# Designing a nanobody against a DUF1844 protein

The target was a DUF1844 domain-containing protein from the FCB group: MAEETLSNEQQTELLFMQLVMMFQGMAMQQLGKVMNPMTQKVERDLGQAKNFIDLLSMLEAKTKGNLTDNEEKLLQQSLFDLRMNYVDEMKKADSPEESSESAENAEPKAPADTEETTESETTEGEDSAS

The starting binder was this nanobody, numbered sequentially along its chain: QVQLVESGGGLVQAGGSLRLSCAASGSIFSILIMGWYRQAPGKQREVVATSNSRGLTKYADSVKGRFTISRDNDKNTVDLQMNNLKPEDTADYYCRALIEKRYGEWDSYWGQGTQVTVSS

Predicted structure:
Amino acid sequence: MAEETLSNEQQTELLFMQLVMMFQGMAMQQLGKVMNPMTQKVERDLGQAKNFIDLLSMLEAKTKGNLTDNEEKLLQQSLFDLRMNYVDEMKKADSPEESSESAENAEPKAPADTEETTESETTEGEDSAS
Amino acid sequence: QVQLVESGGGLVQAGGSLRLSCAASGSIFSILIMGWYRQAPGKQREVVATSNSRGLTKYADSVKGRFTISRDNDKNTVDLQMNNLKPEDTADYYCRALIEKRYGEWDSYWGQGTQVTVSS
């Protein structure tokens, strides 16, 4: 009874968290962080990754003020991790046309950017902020 | 043009405190994440603390309990209160922010850095 069944609120919470984890997984796949087991390849499509992140952003907006603490925590941590990973991957893939902004911004600190940290920041995408 | 400007660095004795501040300005629709990174001489740049706009904060293990990040969404600022400073906290400290210039167009920006030196 209570051991095998969840309340309606608990079941709804689990379903919401499953939805968040599904989009997080899809986004991580397209960030190149998770191999697609069906293709045996690490897929990387930053446009698709952003689409999944934007879906989670929409979910955040539509559910504002209406989430349990656990739902809010998971959603915020997922968005935190994904957004940091996305911008780090985008910096790696940044083209010369966006580098006009990056060049203006990056070159004053070229030694700091070129000295080792750039690769660890972008490759880890480690989310000590999540 | 988006700019991040740090302030508050300096020389302090071990056990002392400093407060760093970073202000974002320019063409900003929203700021998704703000935080502090540091780089000591000869070492890789590492994350120190970050905060999103909803009050979620994260800290490096080496600074937990000593450093506190706080964010003011109305002023587009992030502060780092650094207490009980140790010589190993000596580094250049950099503000980083993930900023939307337009809805859905977000990127990462870095400040110029501010030096913190902790003498023994």
């Amino acid at each position: 009874m209570a051991e095998e069944t969840l309340s309606n609120e608990q079941q709804t919470e689990l379903l919401f968290m499953q939805l968040v984890m599904m989009f997080q997984g899809m986004a991580m796949q397209q960030l190149g962080k998770v191999m697609n087991p069906m293709t045996q390849k690490v897929e990387r499509d930053l446009g698709q990754a952003k689409n999944f992140i934007d879906l989670l952003s929409m979910l955040e907006a539509k559910t504002k003020g209406n989430l349990t603490d656990n739902e809010e925590k998971l959603l915020q941590q997922s968005l935190f991790d994904l957004r940091m990973n996305y911008v780090d991957e985008m910096k790696k893939a940044d083209s010369p046309e966006e580098s006009s902004e990056s060049a203006e911004n990056a070159e004053p600190k070229a030694p700091a950017d070129t000295e080792e940290t750039t690769e660890s920041e972008t490759t880890e995408g480690e989310d000590s902020a999540s | 043009q988006v700019q991040l400007v740090e302030s508050g660095g300096g020389l302090v004795q071990a056990g002392g405190s400093l407060r760093l501040s970073c202000a974002a300005s320019g063409s900003i629709f929203s700021i998704l994440i703000m935080g502090w990174y540091r780089q000591a001489p000869g070492k890789q740049r590492e994350v120190v603390a970050t905060s999103n706009s909803r009050g979620l904060t994260k800290y490096a293990d080496s600074v937990k309990g000593r450093f506190t990040i706080s964010r003011d969404n109305d002023k587009n600022t992030v502060d780092l209160q650094m207490n009980n400073l140790k010589p190993e906290d000596t580094a250049d400290y950099y503000c980083r922010a993930l900023i939307e210039k337009r809805y859905g167009e977000w990127d990462s920006y870095w400040g110029q850095g501010t030096q913190v030196t902790v003498s023994s």

All structures and binding effects were predicted by computer rather than measured.

## CDR1, CDR2 and the helix around target F80

The first design carried L32R, T50K, L56Q and Y109H, which together were expected to lower affinity. In CDR1, R32 still lay against target R83, but now brought like charges together. In CDR2, K50 set a charged side chain against the ring of target F80. Binder Q56 formed hydrogen bonds to the backbone of target K73 and Q77, but the binder shifted and its N52 lost a hydrogen bond to target Q76. Binder position 109 had no steady contact either way. Repulsion may have contributed, and the starting sequence remained the working design.

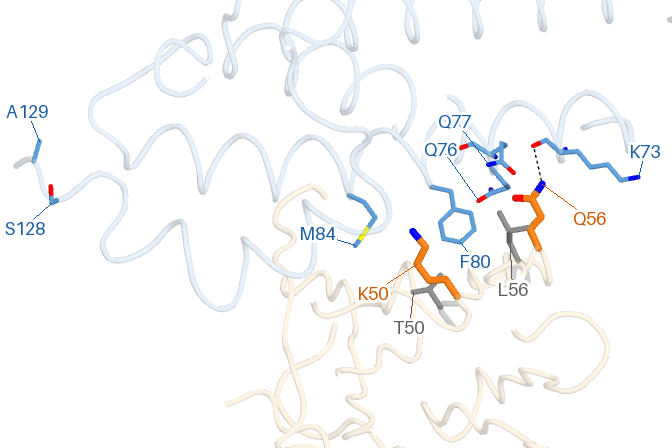
L56Q and T50K near target K73, Q76, Q77 and F80, with old side chains gray, new ones orange and target residues blue. The close-ups each come from a single predicted structure, whose polar contacts are dashed; the discussion ignores those that don't recur across predictions.

With I33K, S51R, Y59H and R96Y, the target was predicted to be held far more weakly. Binder I33 had rested on target F80 and M84, while R96 in CDR3 touched M84 and formed a salt bridge with target D88. Binder S51 and Y59 had no steady partners. The variant could not be placed reliably, so charging a hydrophobic contact and removing a salt bridge were only plausible causes.

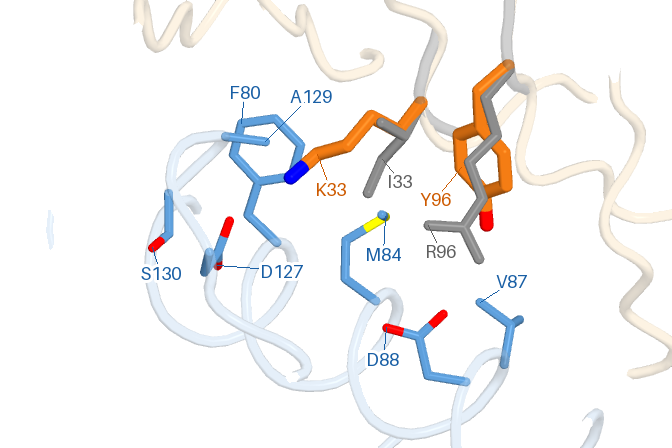
R96Y and I33K, laid onto the working design's pose, near target F80, M84 and D88.

I read the prediction for K58I, Y59I, R96S and D107I as a large loss for binding. Binder K58 had lain against target F80, D107 had only grazed target V87 and K91, and Y59 had no regular contact. No dependable complex emerged. Like the previous design, this one removed the arginine paired with target D88, suggesting without proving that the pair mattered.

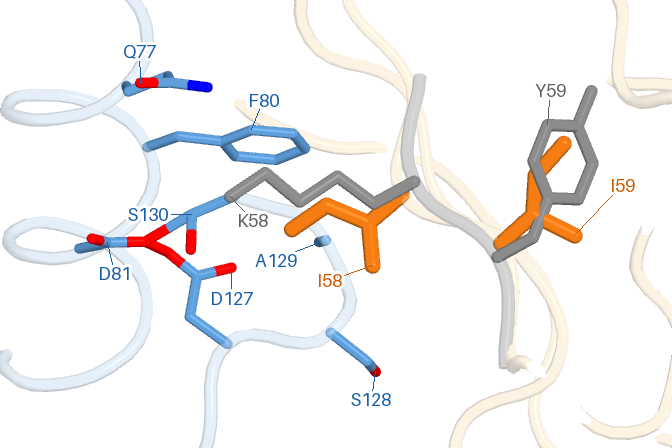
K58I and Y59I, laid onto the working design's pose, near target Q77, F80 and D81.

Given L56Y and S108F, the variant was expected to fall short of the working design in binding. Binder Y56 kept leucine's contacts with target Q76 and Q77 and also reached F80. In CDR3, F108 added target M84 to the existing contact with V87. The added contacts did not explain the loss, although the pose shifted, perhaps to accommodate the larger rings.

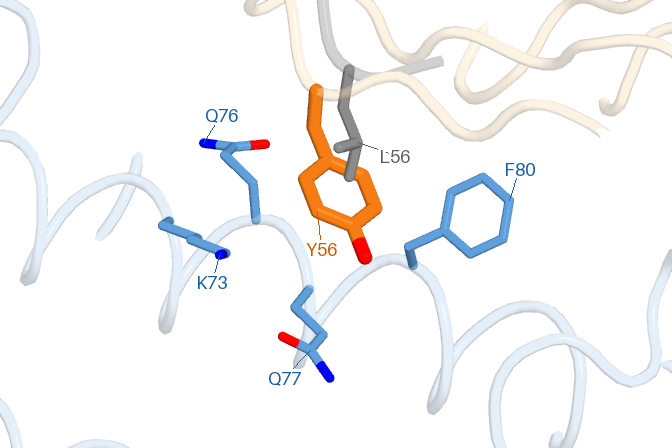
L56Y beside target Q76, Q77 and F80.

For L56T and K58N, the computed call was greatly weakened binding. The original CDR2 side chains had covered target Q76, Q77 and F80. Threonine and asparagine offered less hydrocarbon surface, which may have left this stretch poorly covered, but the variant's placement was too uncertain to tell.

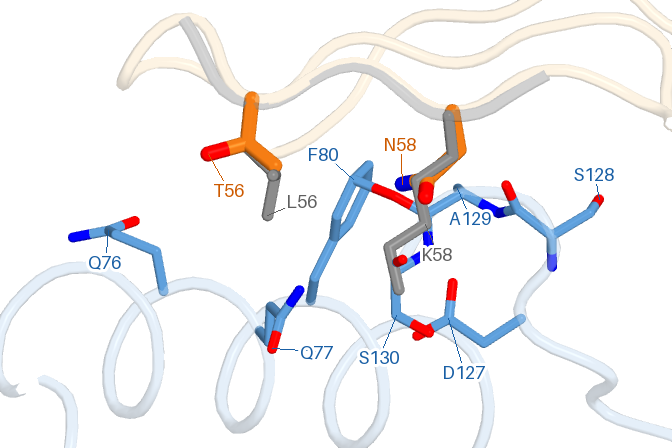
K58N and L56T, laid onto the working design's pose, near target Q76, Q77 and F80.

What L32Y, I33R, N52Y and L56I did was lower predicted affinity sharply. Binder L32 had touched target R83, I33 had covered F80 and M84, N52 had hydrogen-bonded to Q76, and L56 had lain along Q76 and Q77. The new contacts could not be assigned. A positive charge at binder position 33 again accompanied a large loss, though replacing the small asparagine with a ring could also have contributed.

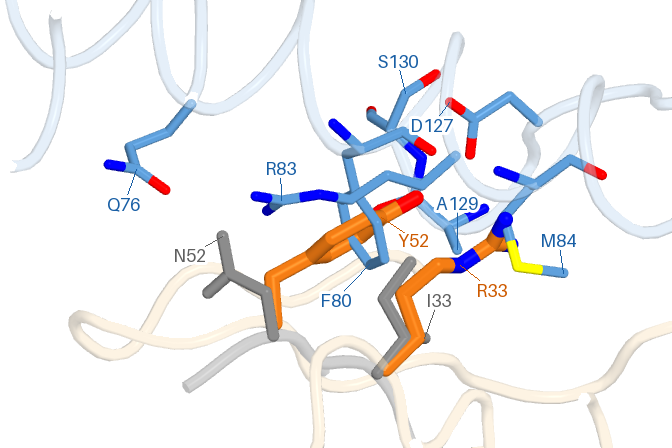
I33R and N52Y, laid onto the working design's pose, near target Q76, F80 and M84.

L32D and Y109T in the binder were expected to lower affinity. D32 replaced leucine's packing against target R83 with a salt bridge, while position 109 still had no steady partner. As the pose moved, binder K58 gained a hydrogen bond to target Q77, but binder W106 lost contact with target I53 and V87. The attractive charge pair may thus have cost packing elsewhere. The starting sequence was still the working design.

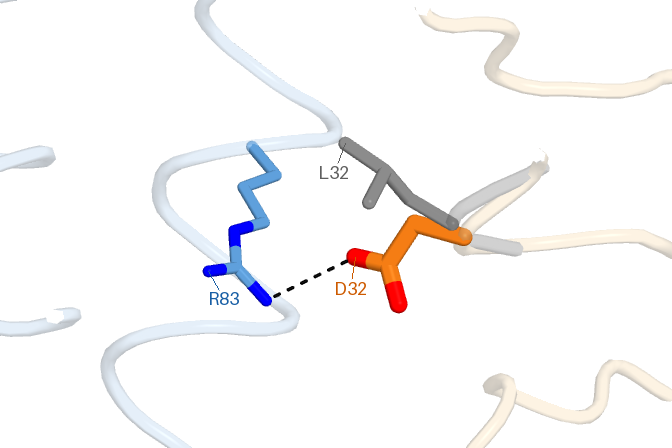
L32D beside target R83, with the old binder laid onto the new pose.

## CDR3 near target V87 and CDR2 near target D81

With W106I alone, the target was predicted to be held more tightly. The CDR3 tryptophan had spread across target K50, I53, R83, Y86 and V87, whereas isoleucine only brushed V87 and M90. These sparser contacts did not explain the gain. The binder shifted, so removing the bulky ring may have let other residues settle better. W106I entered the working design.

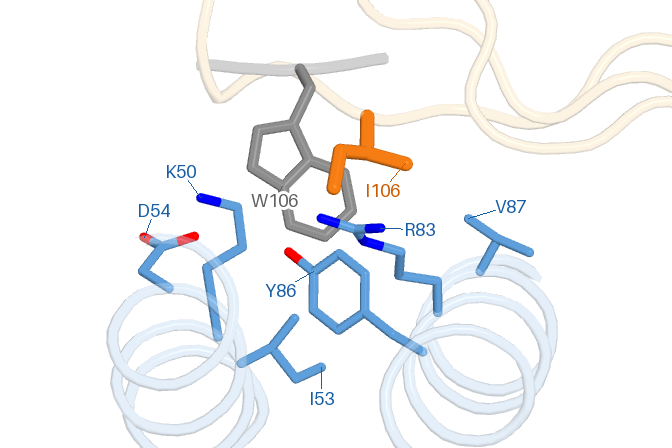
W106I among target K50, I53, R83, Y86 and V87.

As I saw it, K58R with D107L was a predicted gain for binding. In the working design, K58 by now both touched target F80 and formed a salt bridge with target D81, and R58 preserved both interactions. Binder L107 gave up aspartate's faint contact with target V87 and M90, while binder I106 settled against target K50 in the altered pose. Arginine's broad, flat charged group may have suited an aromatic ring beside an acid, but neither mutation was tested alone. Both were carried forward.

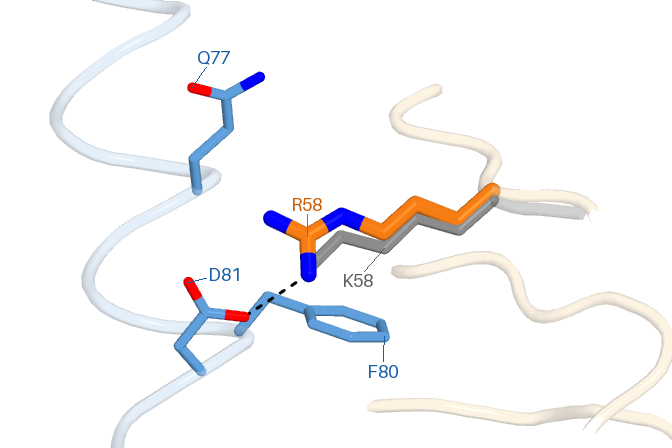
K58R beside target Q77, F80 and D81.

Given I33Q, R58M, L98F and I106F, the variant was expected to bind far less well than the working design. Glutamine made the binder's contact with target F80 and M84 polar, and methionine could not keep the salt bridge to target D81. Rings replaced binder L98, which had lain on target R83, M84 and V87, and binder I106, which had touched K50 and V87. Without a trustworthy pose, polarity, lost charge and crowding all remained possible causes.

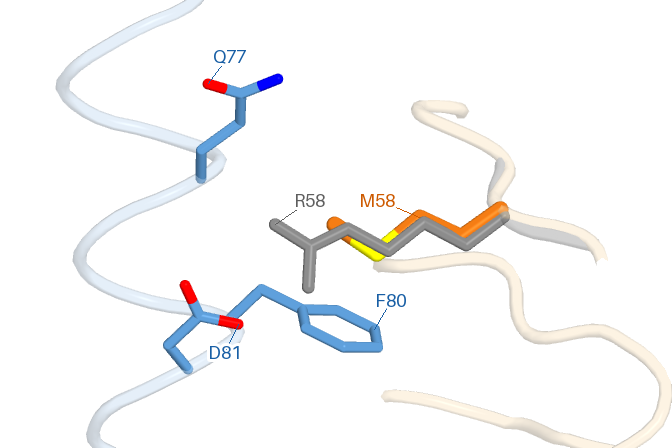
R58M, laid onto the working design's pose, near target Q77, F80 and D81.

For I106V alone, the prediction was weakened binding. Isoleucine had rested against target K50 and V87, but valine, one carbon shorter, merely skimmed V87 in a shifted pose. Together with W106I, this suggested a preference for intermediate size, with tryptophan too bulky and valine too short. The working design kept I106.

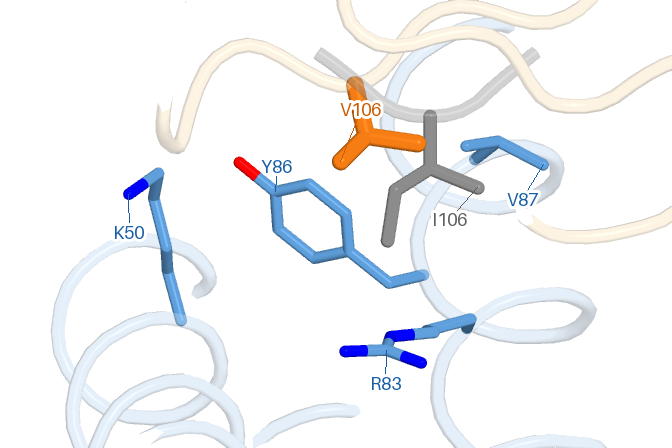
I106V near target K50, Y86 and V87.

The effect of R54I, R58K, R96P and S108V was a steep fall in modelled affinity. Binder R54 had touched target Q76 and formed salt bridges with E60 and E72, while binder R96 had paired with target D88. Neither replacement could supply that charge, and proline may also have distorted the base of CDR3. Binder S108 had touched target V87, and R58 had met F80 and D81, as lysine had earlier. No reliable pose emerged, but the lost salt bridges were likely suspects. None of these mutations was kept.

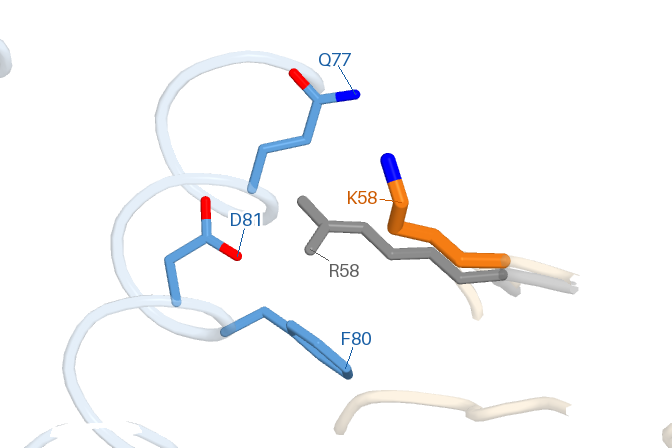
R58K, laid onto the working design's pose, near target Q77, F80 and D81.

## CDR1 and CDR3 around target R83

F29K, L32F, L98I and S108A in the binder were expected to raise affinity. F32 kept the contact with target R83, where an aromatic face could favor a cation–π interaction. In CDR3, I98 retained target M84 and V87 but let go of R83, and A108 met the hydrophobic V87 without serine's hydroxyl. Binder position 29 had no steady contact before or after. The pose shifted, and binder I106 lost its contact with V87. No single mutation could be credited, and all four joined the working design.

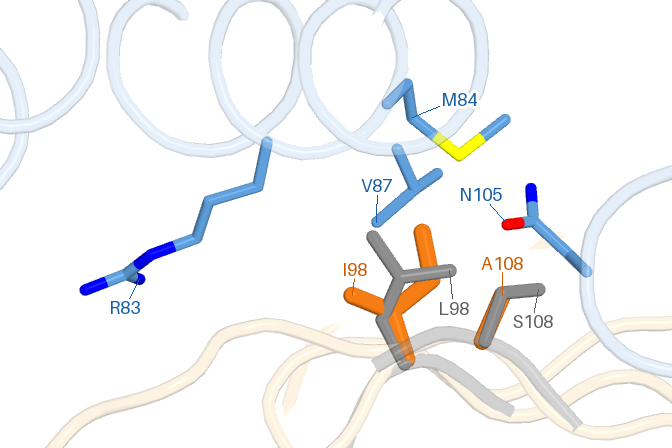
L98I and S108A near target R83, M84 and V87, with the old binder laid onto the new pose.

With I31V, the target was predicted to be held about equally tightly. Neither side chain at this CDR1 position consistently touched the target, which probably explained the tolerance despite a change in pose. The working design kept I31.

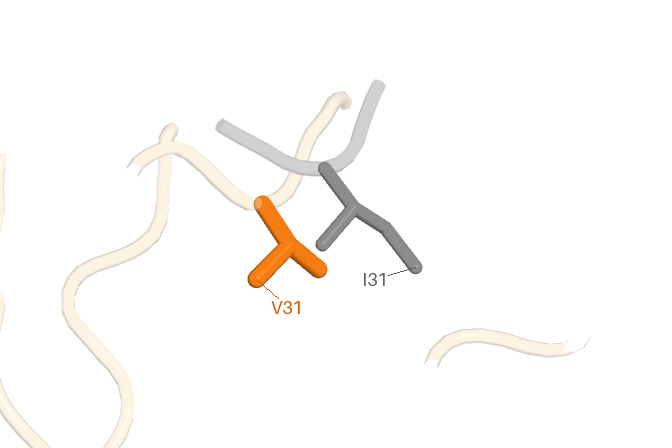
I31V, with no target residue close enough to be drawn.

I took S30R with K101S to be essentially a non-event for predicted binding. Binder S30 had no steady partner, and R30 came near the like charge of target R83. Position 101 in CDR3 stayed free of lasting contacts. The pose moved, and any repulsion was apparently mild or offset. Neither mutation was adopted.

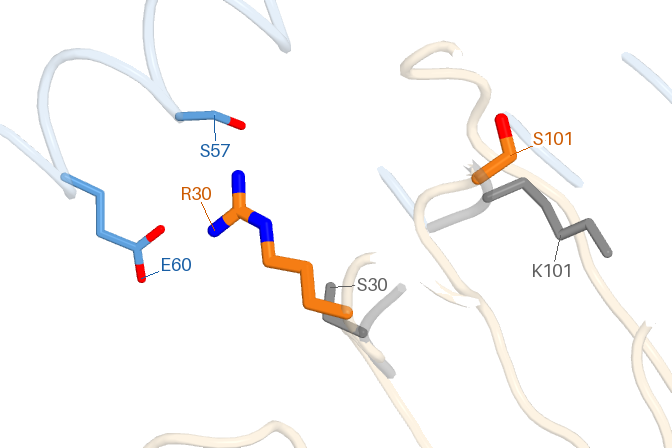
S30R and K101S, shown with target S57 and E60.

## The whole interface

The best design combined F29K, L32F, K58R, L98I, W106I, D107L and S108A. Its interface was modelled with confidence, and it was predicted to bind far better than the start.

Its sequence was: QVQLVESGGGLVQAGGSLRLSCAASGSIKSIFIMGWYRQAPGKQREVVATSNSRGLTRYADSVKGRFTISRDNDKNTVDLQMNNLKPEDTADYYCRAIIEKRYGEILAYWGQGTQVTVSS

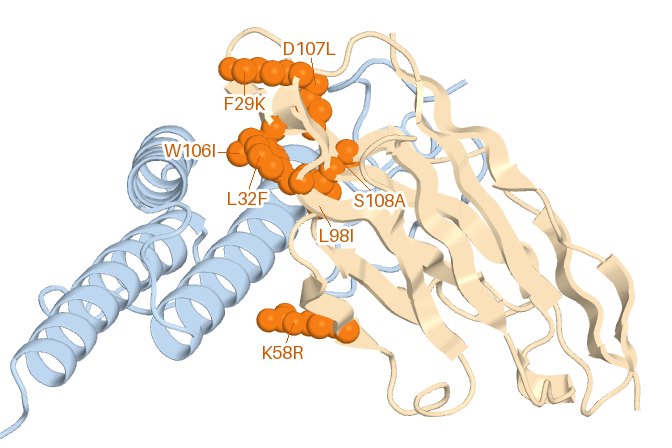
The final complex, with the target pale blue, the binder pale orange and side chains that differ from the start as orange spheres.

The predictions favored hydrophobic cover for the helical face bearing target F80, M84 and V87. Binder I33, T50 and L56 gathered around F80, with I33 and I98 on M84 and I98 and the small A108 on V87. Binder position 106, against target K50 and Y86, did best with a medium-sized isoleucine. The favored designs met target R83 with an uncharged leucine or phenylalanine at binder position 32.

Around that core, the predictions favored binder arginines facing target acids: R54 with E60 and E72, R58 with D81, and R96 with D88 and E104. Hydrogen bonds joined binder N52 to target Q76 and the backbone of binder G104 to target K50, while framework W110 rested on target E104 and N105.

They disfavored tryptophan or valine at binder position 106. Less certainly, because these mutations came in groups, they disfavored charge at binder positions 32 and 50, polar or charged residues at 33, short polar residues at 56 and 58, large rings at 56 and 108, and the loss of R54 or R96.